Q: An arginine in a loop of the pyocin activator protein PrtN, from Acinetobacter, meets both chains of this antibody Fv. What does the surface around it want from a binder?

The target is: MRAASNQNENLDTSMMLILRYKKPVVALRDIVGDYMPHLDIAVAKQRAAKCRLPFPAFKVDGNKSEYFVNLSDVALWLDSLQKESRKDWEAMNF

The starting Fv is: VH: QVQLVQSGAEVKKPGASVKVSCKASGYYFTNYHYNWMRQAPGQGLEWMGWINPLFRITKYADKFQGRVTFTLDTSISTAYMELSRLRSDDTAVYYCARYRGWTSEFFAYWGQGTLVTVSS VL: DVVMTQSPLSLPVTLGQPASISCRSSQSLVDENDIDYLHWYLQKPGQSPQLLIYKVSNRESGVPDRFSGSGSGTDFTLKISRVEAEDVGVYYCMQSLSAHDTFGQGTKLEIK

Backbone model:
């Protein structure tokens, strides 16, 4: 239990993302541009609409076409990817 | 060596519920949506929906909305599909499957299937 | 939902001869990057479905090169250049462009 408290005091992925983007919620297009560089924004919107992105996306003003994401959700996704990749890296000798 | 191993066959009476398990191995459990399909005897495949284990978000096909529930136990890397108020036409083989990856959107990995028989 | 229509539904073939299965969708399956989200599965007797071809023409690892896929938009074809006994089963096309994944009715391939 105390270990989870100490983790919250360090710069975690969520805090590093907030330092980069200067706000806790950002447009989907910004995340696609930075972390999904060959995914077209029109395809990303399509996946958002069917809830098939690796993190939740939402619209702020109902019928507006632009999607937004919480950086805390993006951080969870990036951490999940890192855990998979670290497992692969540690098993490099087959 | 991605594997999806499902629970064994079940026989149920109409009106009962069934809960099918799908145990994942060979990868980090929370990185992928778990999809459920079914196949009635002599018929084709029918998509039932999915669950995202990282965010606990579900999507159900309209036909099953209100009767199906997807759940998880992350401690044992297992996804569950529960179908309630069973009818004879729910007799089918039920499959869990996942996409290769979040960008792929095709089912690369399938469980072995679970026969559920609903006898009158 | 996007309706997927396969033809033929039953396909008896002589060993060693070619086979061709058609799949037509009720809507275009192409995204803005000209990628078609159309996939092929084989369900051998008594087995779960297995992926054969993804995104129209890409063979899954371990699938023999006698299998090939082609097509675009709404019209797609799976070809087997020389049918072998192990190819017996039901072939399904599936689309994943829309929110609900949908399958064709299946084509049962049999050796005559």
């Amino acid at each position: 239990m105390r270990a989870a408290s100490n983790q919250n005091e360090n710069l975690d992925t969520s805090m590093m993302l907030i330092l980069r983007y200067k706000k806790p919620v950002v447009a989907l297009r910004d995340i696609v541009g930075d972390y999904m560089p060959h995914l077209d924004i029109a395809v990303a919107k399509q996946r958002a609409a069917k809830c098939r992105l690796p993190f939740p996306a939402f619209k702020v003003d109902g019928n507006k076409s632009e999607y937004f994401v919480n950086l805390s959700d993006v951080a969870l996704w990036l951490d999940s990817l890192q855990k998979e990749s670290r497992k692969d890296w540690e098993a490099m000798n087959f | 060596q991605v594997q999806l191993v499902q629970s064994g066959a079940e026989v149920k009476k109409p009106g009962a519920s069934v809960k099918v398990s799908c145990k994942a191995s060979g990868y980090y459990f929370t990185n992928y949506h778990y999809n459920w399909m079914r196949q009635a005897p002599g018929q084709g495949l029918e998509w039932m929906g999915w669950i995202n284990p990282l965010f606990r978000i579900t999507k159900y096909a309209d036909k099953f909305q209100g009767r199906v529930t997807f759940t998880l136990d992350t401690s044992i890397s297992t996804a569950y599909m529960e179908l309630s108020r069973l009818r004879s036409d729910d007799t089918a083989v039920y499959y869990c499957a996942r996409y290769r990856g979040w960008t792929s959107e095709f089912f690369a990995y399938w469980g072995q299937g679970t026969l559920v028989t609903v006898s009158s | 939902d996007v309706v997927m229509t396969q033809s033929p539904l039953s396909l008896p073939v002589t060993l060693g001869q070619p086979a061709s299965i058609s799949c037509r969708s009720s809507q275009s399956l192409v995204d803005e990057n000209d990628i078609d989200y159309l996939h092929w599965y084989l369900q051998k007797p008594g087995q779960s479905p297995q992926l054969l071809i993804y995104k129209v023409s890409n063979r899954e690892s371990g699938v023999p090169d006698r299998f090939s896929g082609s097509g675009s938009g709404t019209d797609f074809t799976l070809k087997i250049s020389r049918v072998e006994a192990e190819d017996v089963g039901v072939y399904y096309c599936m689309q994943s462009l829309s929110a609900h994944d949908t399958f064709g009715q299946g084509t049962k391939l049999e050796i005559k």

A: That arginine is R52, and the site spans its loop and the neighbouring helices. All structures and binding effects here are computed, and would need experiments to confirm them. Numbering runs sequentially along each chain, with H: for heavy, L: for light and no prefix for the target. Each round changes the best design so far, called the reference.

Q: H:F55 in CDR-H2 rests against the target's F55, P56, D73 and L76. Is H:F55R harmful or helpful to the complex?

A: Very harmful, by prediction. No reliable bound arrangement emerges, so the arginine's contacts are unknown. A charged side chain probably suits this largely nonpolar patch poorly.

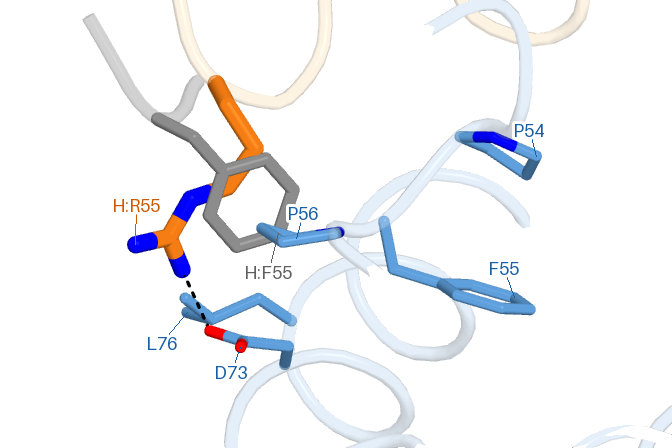
H:F55R beside target P54, F55, P56, D73 and L76, with the old side chain gray, the new one orange and target residues blue. In every panel, a dashed line is a polar contact in that particular model; the description keeps to bonds found in a majority of the models.

Q: H:H33 in CDR-H1 only grazes C51, R52 and L53. With H:H33F, is binding tightened or loosened?

A: Tightened, by the look of the prediction. The phenylalanine lies against R52, and its larger ring plausibly offers the arginine a better packing surface. This variant becomes the reference.

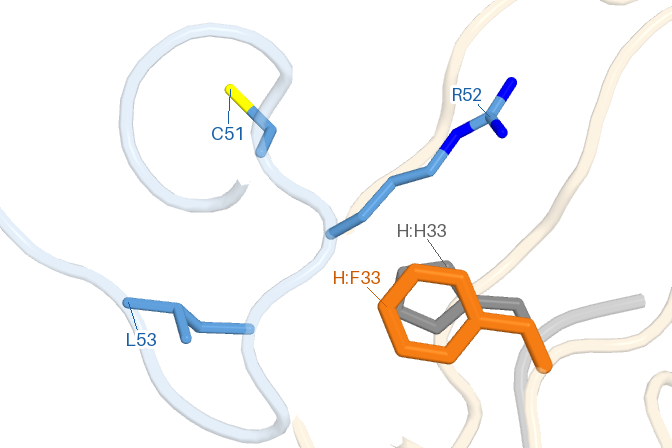
H:H33F with target C51, R52 and L53.

Q: L:A99 in CDR-L3 touches K50 and has a backbone hydrogen bond with R52. Is L:A99Y a stronger or weaker binder than the reference?

A: Weaker, as modelled. Tyrosine still touches K50, and H:K59 now meets C51, but the bond to R52 disappears. The bulky ring may displace the backbone that made it.

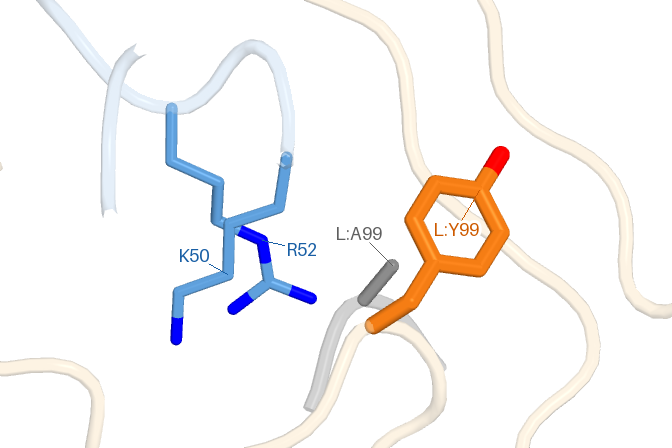
L:A99Y with target K50 and R52.

Q: L:D31 in CDR-L1 brushes V43 and Q46. Rank L:D31S against the reference: which binds more strongly?

A: The reference is predicted to. Serine brushes the same residues, so the contacts don't explain the drop. Losing a negative charge near a site containing R47 and K50 is one possibility.

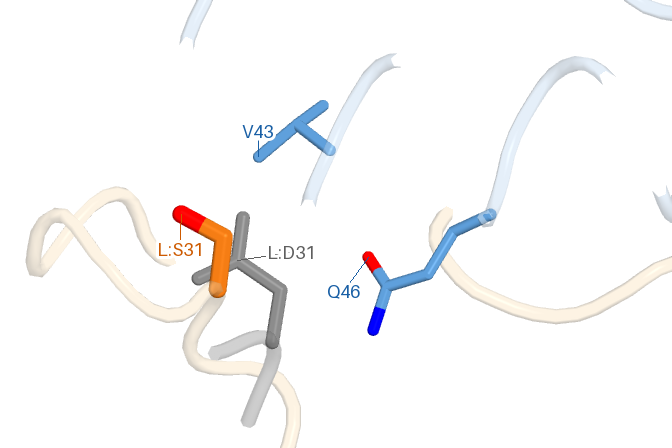
L:D31S with target V43 and Q46.

Q: H:Y28 in CDR-H1 lies across S80, K83 and E84. Suppose I claim H:Y28D is a better binder. Agree or disagree?

A: Disagree; it is predicted to bind worse. Aspartate reaches only E84. It likely covers too little of this helix end, and it puts a negative charge beside another.

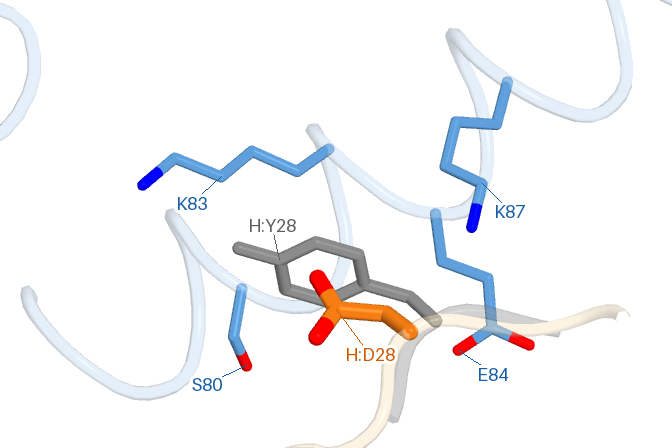
H:Y28D with target S80, K83, E84 and K87.

Q: This round puts H:F55R into the reference carrying H:H33F, where H:F55 still meets target F55, P56, D73 and L76. I'm deciding whether to order it. Does it bind better or worse?

A: Far worse; predicted binding drops sharply. Again the complex has no dependable structure. The packing gained at R52 apparently cannot make up for replacing this ring with a charge.

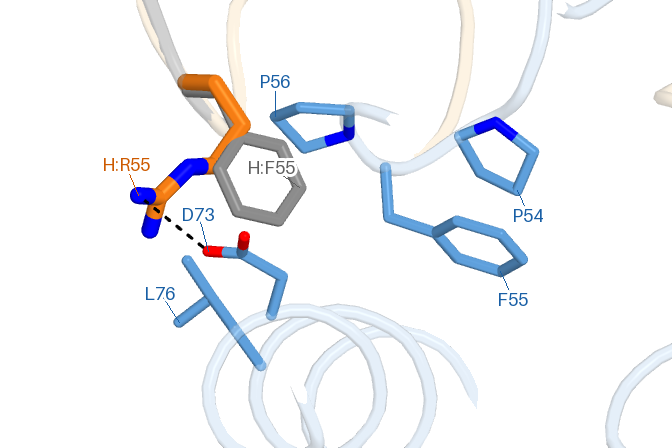
H:F55R with target P54, F55, P56, D73 and L76.

Q: Next door in CDR-H2, H:L54 sits against L76, W77 and S80. Is H:L54I harmful or helpful?

A: Harmful, as computed. Isoleucine keeps W77 and S80 but loses L76, and elsewhere L:Y37 loses its hydrogen bond to R47. The two side chains are alike in size and greasiness, so branching closer to the backbone probably fits this helix less well.

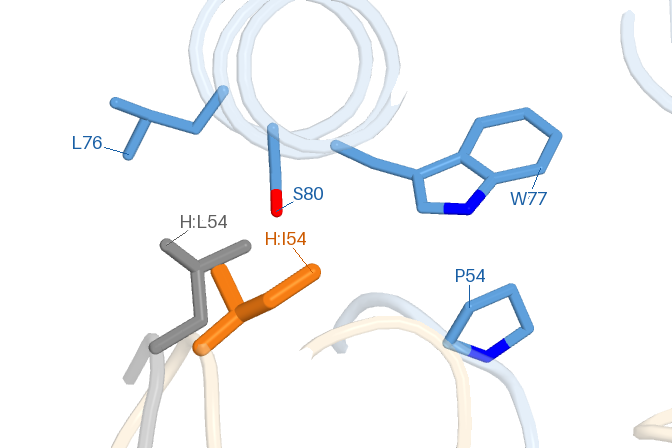
H:L54I with target P54, L76, W77 and S80.

Q: H:S104 in CDR-H3 makes only glancing contact with R47. Does H:S104A tighten or loosen binding?

A: Seemingly neither, in the prediction. Alanine has no lasting target contact, while H:W102 picks up L39. The hydroxyl appears dispensable, but the reference stays as it is.

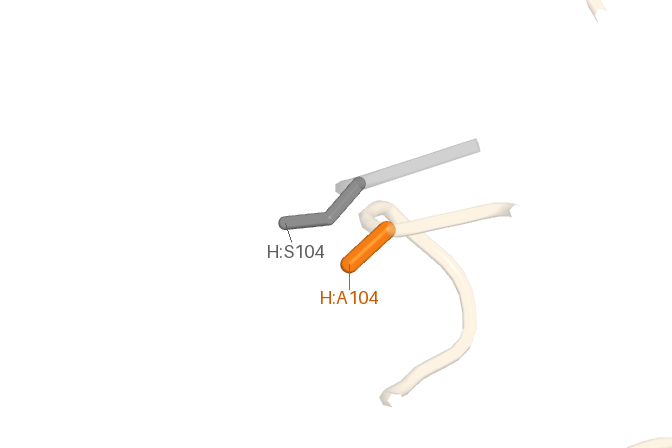
H:S104A, with no target residue near enough to be drawn.

Q: Back to H:F55 and its partners, target F55, P56, D73 and L76. Is H:F55L stronger or weaker than the reference?

A: Much weaker, by prediction, with no trustworthy bound structure to inspect. Leucine is nonpolar too, which suggests this patch also needs the ring's size or flat shape.

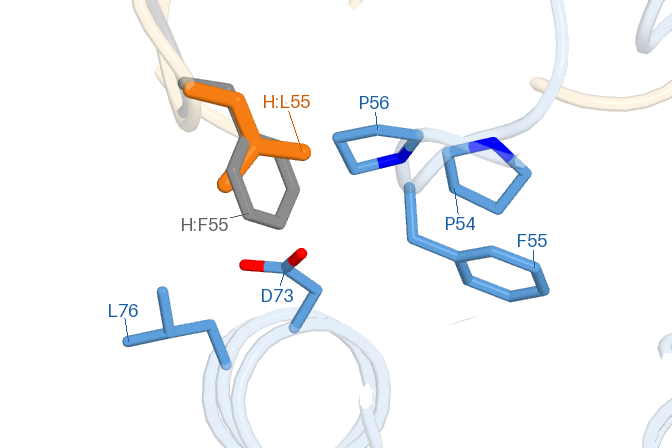
H:F55L with target P54, F55, P56, D73 and L76.

Q: H:F33 leans on R52. Which binds more strongly, H:F33L or the reference?

A: The reference, as modelled. Leucine hardly reaches R52. H:W102 gains L53 but loses W77, and packing also lapses between H:W50 and R52 and between H:E105 and R47. Phenylalanine ranks above both histidine and leucine here, so a broad nonpolar ring seems to seat the arginine best.

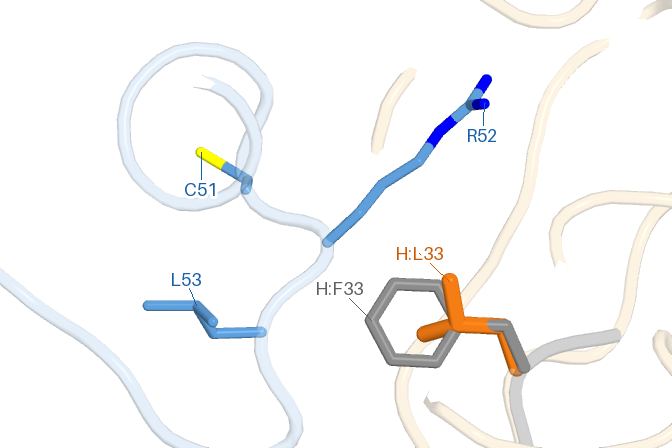
H:F33L with target C51, R52 and L53.

Q: H:T103 in CDR-H3 has a backbone hydrogen bond with R47. The claim is that H:T103L is a better binder. Agree or disagree?

A: Agree, it is predicted to bind better. Leucine keeps that bond and adds contact with L39 and P54. Elsewhere, H:N52 bonds to the P54 backbone and H:E105 settles against R52. The longer side chain probably covers nonpolar surface that threonine leaves unused. The change joins H:H33F in the reference.

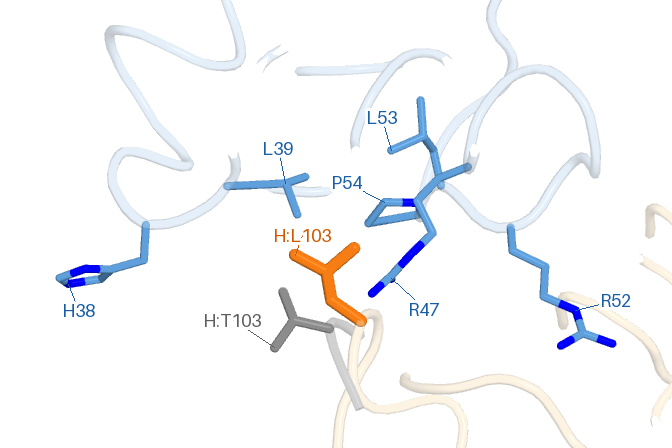
H:T103L with target H38, L39, R47, R52, L53 and P54.

Q: H:W50 in CDR-H2 presses against C51 and R52. If I order H:W50Q, should I expect better or worse binding?

A: Better; computed binding improves. Glutamine hydrogen-bonds to R52, and H:E105 gains a salt bridge to that arginine. H:K59 bonds to the K50 backbone, though its positive charge also comes close to R52. A smaller, polar neighbour may let R52 find partners that outweigh this repulsion and the lost packing. This change is carried forward too.

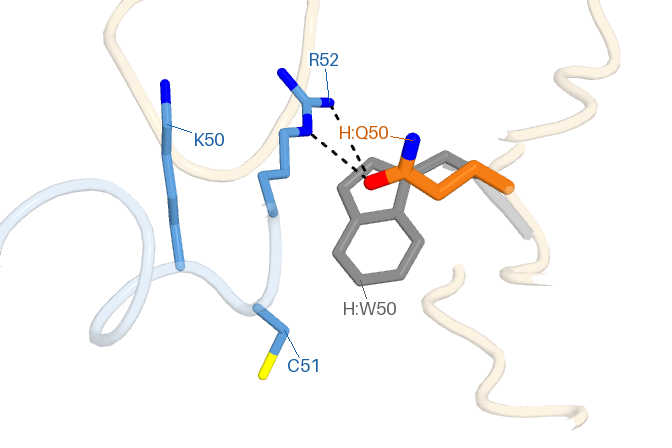
H:W50Q with target K50, C51 and R52.

Q: L:Y54 is a framework residue with no consistent target contact. Is L:Y54N harmful or helpful?

A: Neither; the prediction is roughly neutral. Asparagine doesn't engage the target either, which is probably why. The reference keeps its tyrosine.

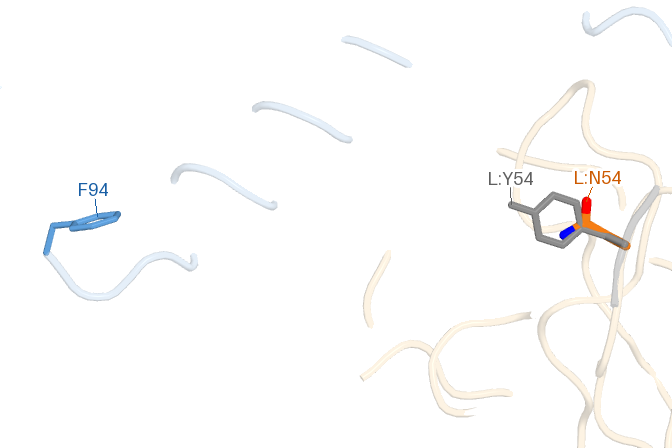
L:Y54N with target F94.

Q: In the present reference, H:F55 touches target P54 as well as F55, P56, D73 and L76. With H:F55L here, is binding tightened or loosened?

A: Loosened, going by the model. Leucine holds target F55, P56 and D73 but gives up P54 and L76. H:L54 also loses S80, and L:E32 its backbone hydrogen bond with Q46. Leucine seems too small to span the patch. The penalty is milder than before, perhaps because H:T103L/H:W50Q together support the complex.

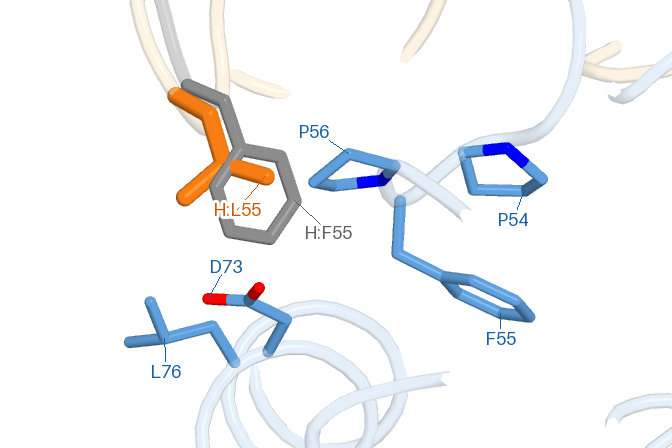
H:F55L with target P54, F55, P56, D73 and L76.

Q: L:L97 in CDR-L3 makes a backbone hydrogen bond with K50. Is L:L97V a stronger or weaker binder?

A: Neither; it is predicted to be about on par. The bond to K50 survives, presumably because it doesn't depend on the side chain. L:E32 loses its backbone bond with Q46 at no evident cost. The reference is unchanged.

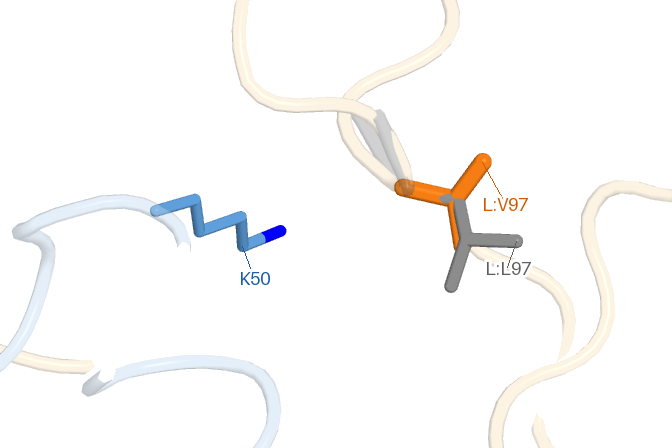
L:L97V with target K50.

Q: H:R98, at the base of CDR-H3, has no stable contact with the target. How does H:R98E rank against the reference?

A: The reference is expected to bind more strongly. Glutamate makes no stable contact either, yet S80 loses its packing with H:Y28 and its hydrogen bond with H:T30. The effect looks indirect: reversing the charge may disturb how the neighbouring CDR-H1 is held.

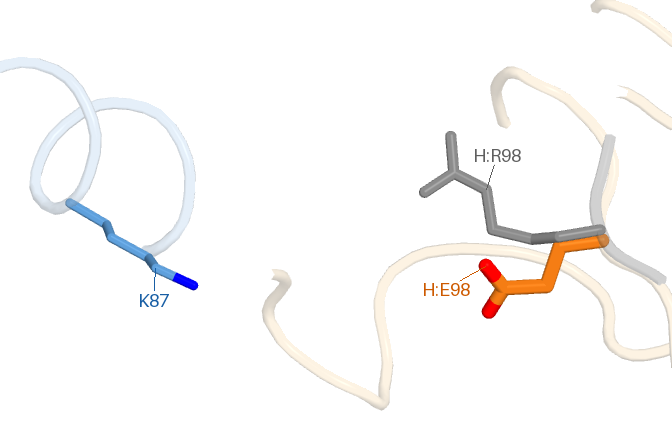
H:R98E with target K87.

Q: H:Y28 now covers S80, K83 and E84, with a backbone hydrogen bond to E84. Say I claim H:Y28F binds better. Agree or disagree?

A: Disagree; predicted binding is about equal. Phenylalanine keeps those contacts and also reaches K87. Taken with H:Y28D, this suggests that the ring matters and its hydroxyl adds little. The reference retains tyrosine.

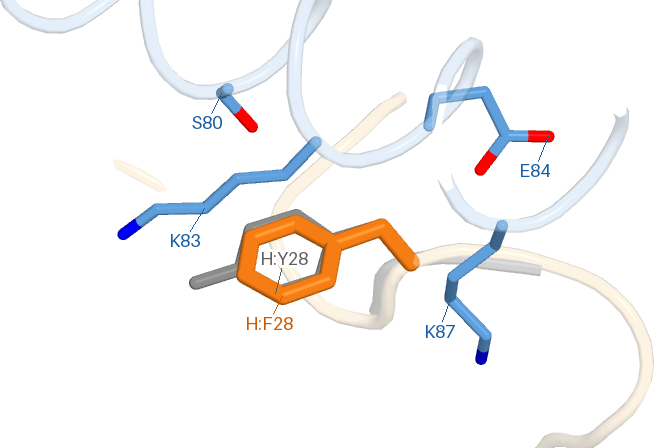
H:Y28F with target S80, K83, E84 and K87.

Q: Which design is best overall?

A: The one carrying H:H33F/H:W50Q/H:T103L. It is predicted to bind far better than the start, with moderate confidence in the modelled interface.

Its sequence is: VH: QVQLVQSGAEVKKPGASVKVSCKASGYYFTNYFYNWMRQAPGQGLEWMGQINPLFRITKYADKFQGRVTFTLDTSISTAYMELSRLRSDDTAVYYCARYRGWLSEFFAYWGQGTLVTVSS VL: DVVMTQSPLSLPVTLGQPASISCRSSQSLVDENDIDYLHWYLQKPGQSPQLLIYKVSNRESGVPDRFSGSGSGTDFTLKISRVEAEDVGVYYCMQSLSAHDTFGQGTKLEIK

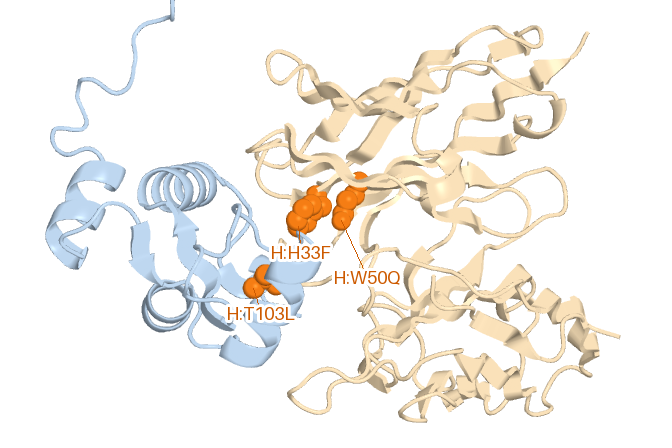
The whole final complex, with the target pale blue, the binder pale orange and the side chains of H:H33F/H:W50Q/H:T103L as orange spheres.

Q: So what does this target want from a binder?

A: Around R52, the predictions favor a ring to lean on and polar partners: phenylalanine at H:33 and glutamine at H:50. In the model, H:Y99 adds a hydrogen bond and L:D101 a salt bridge, while H:E105 pairs with R47, K50 and R52, though no round changes those binder residues.

On the nonpolar surfaces, they favor closely fitting shapes: phenylalanine at H:55 spanning P54, P56 and L76, leucine at H:54 against L76 and W77, and leucine at H:103 reaching L39. The helix end near K83 suits either tyrosine or phenylalanine at H:28.

They weigh most heavily against replacing H:F55 with arginine or leucine. They also disfavor leucine at H:33, isoleucine at H:54, aspartate at H:28, a bulky ring at L:99 and serine in place of L:D31. The changes at H:104, L:54 and L:97 look tolerated, but a residue can matter without touching the target, and the predictions favor leaving the charge of H:R98 as it is.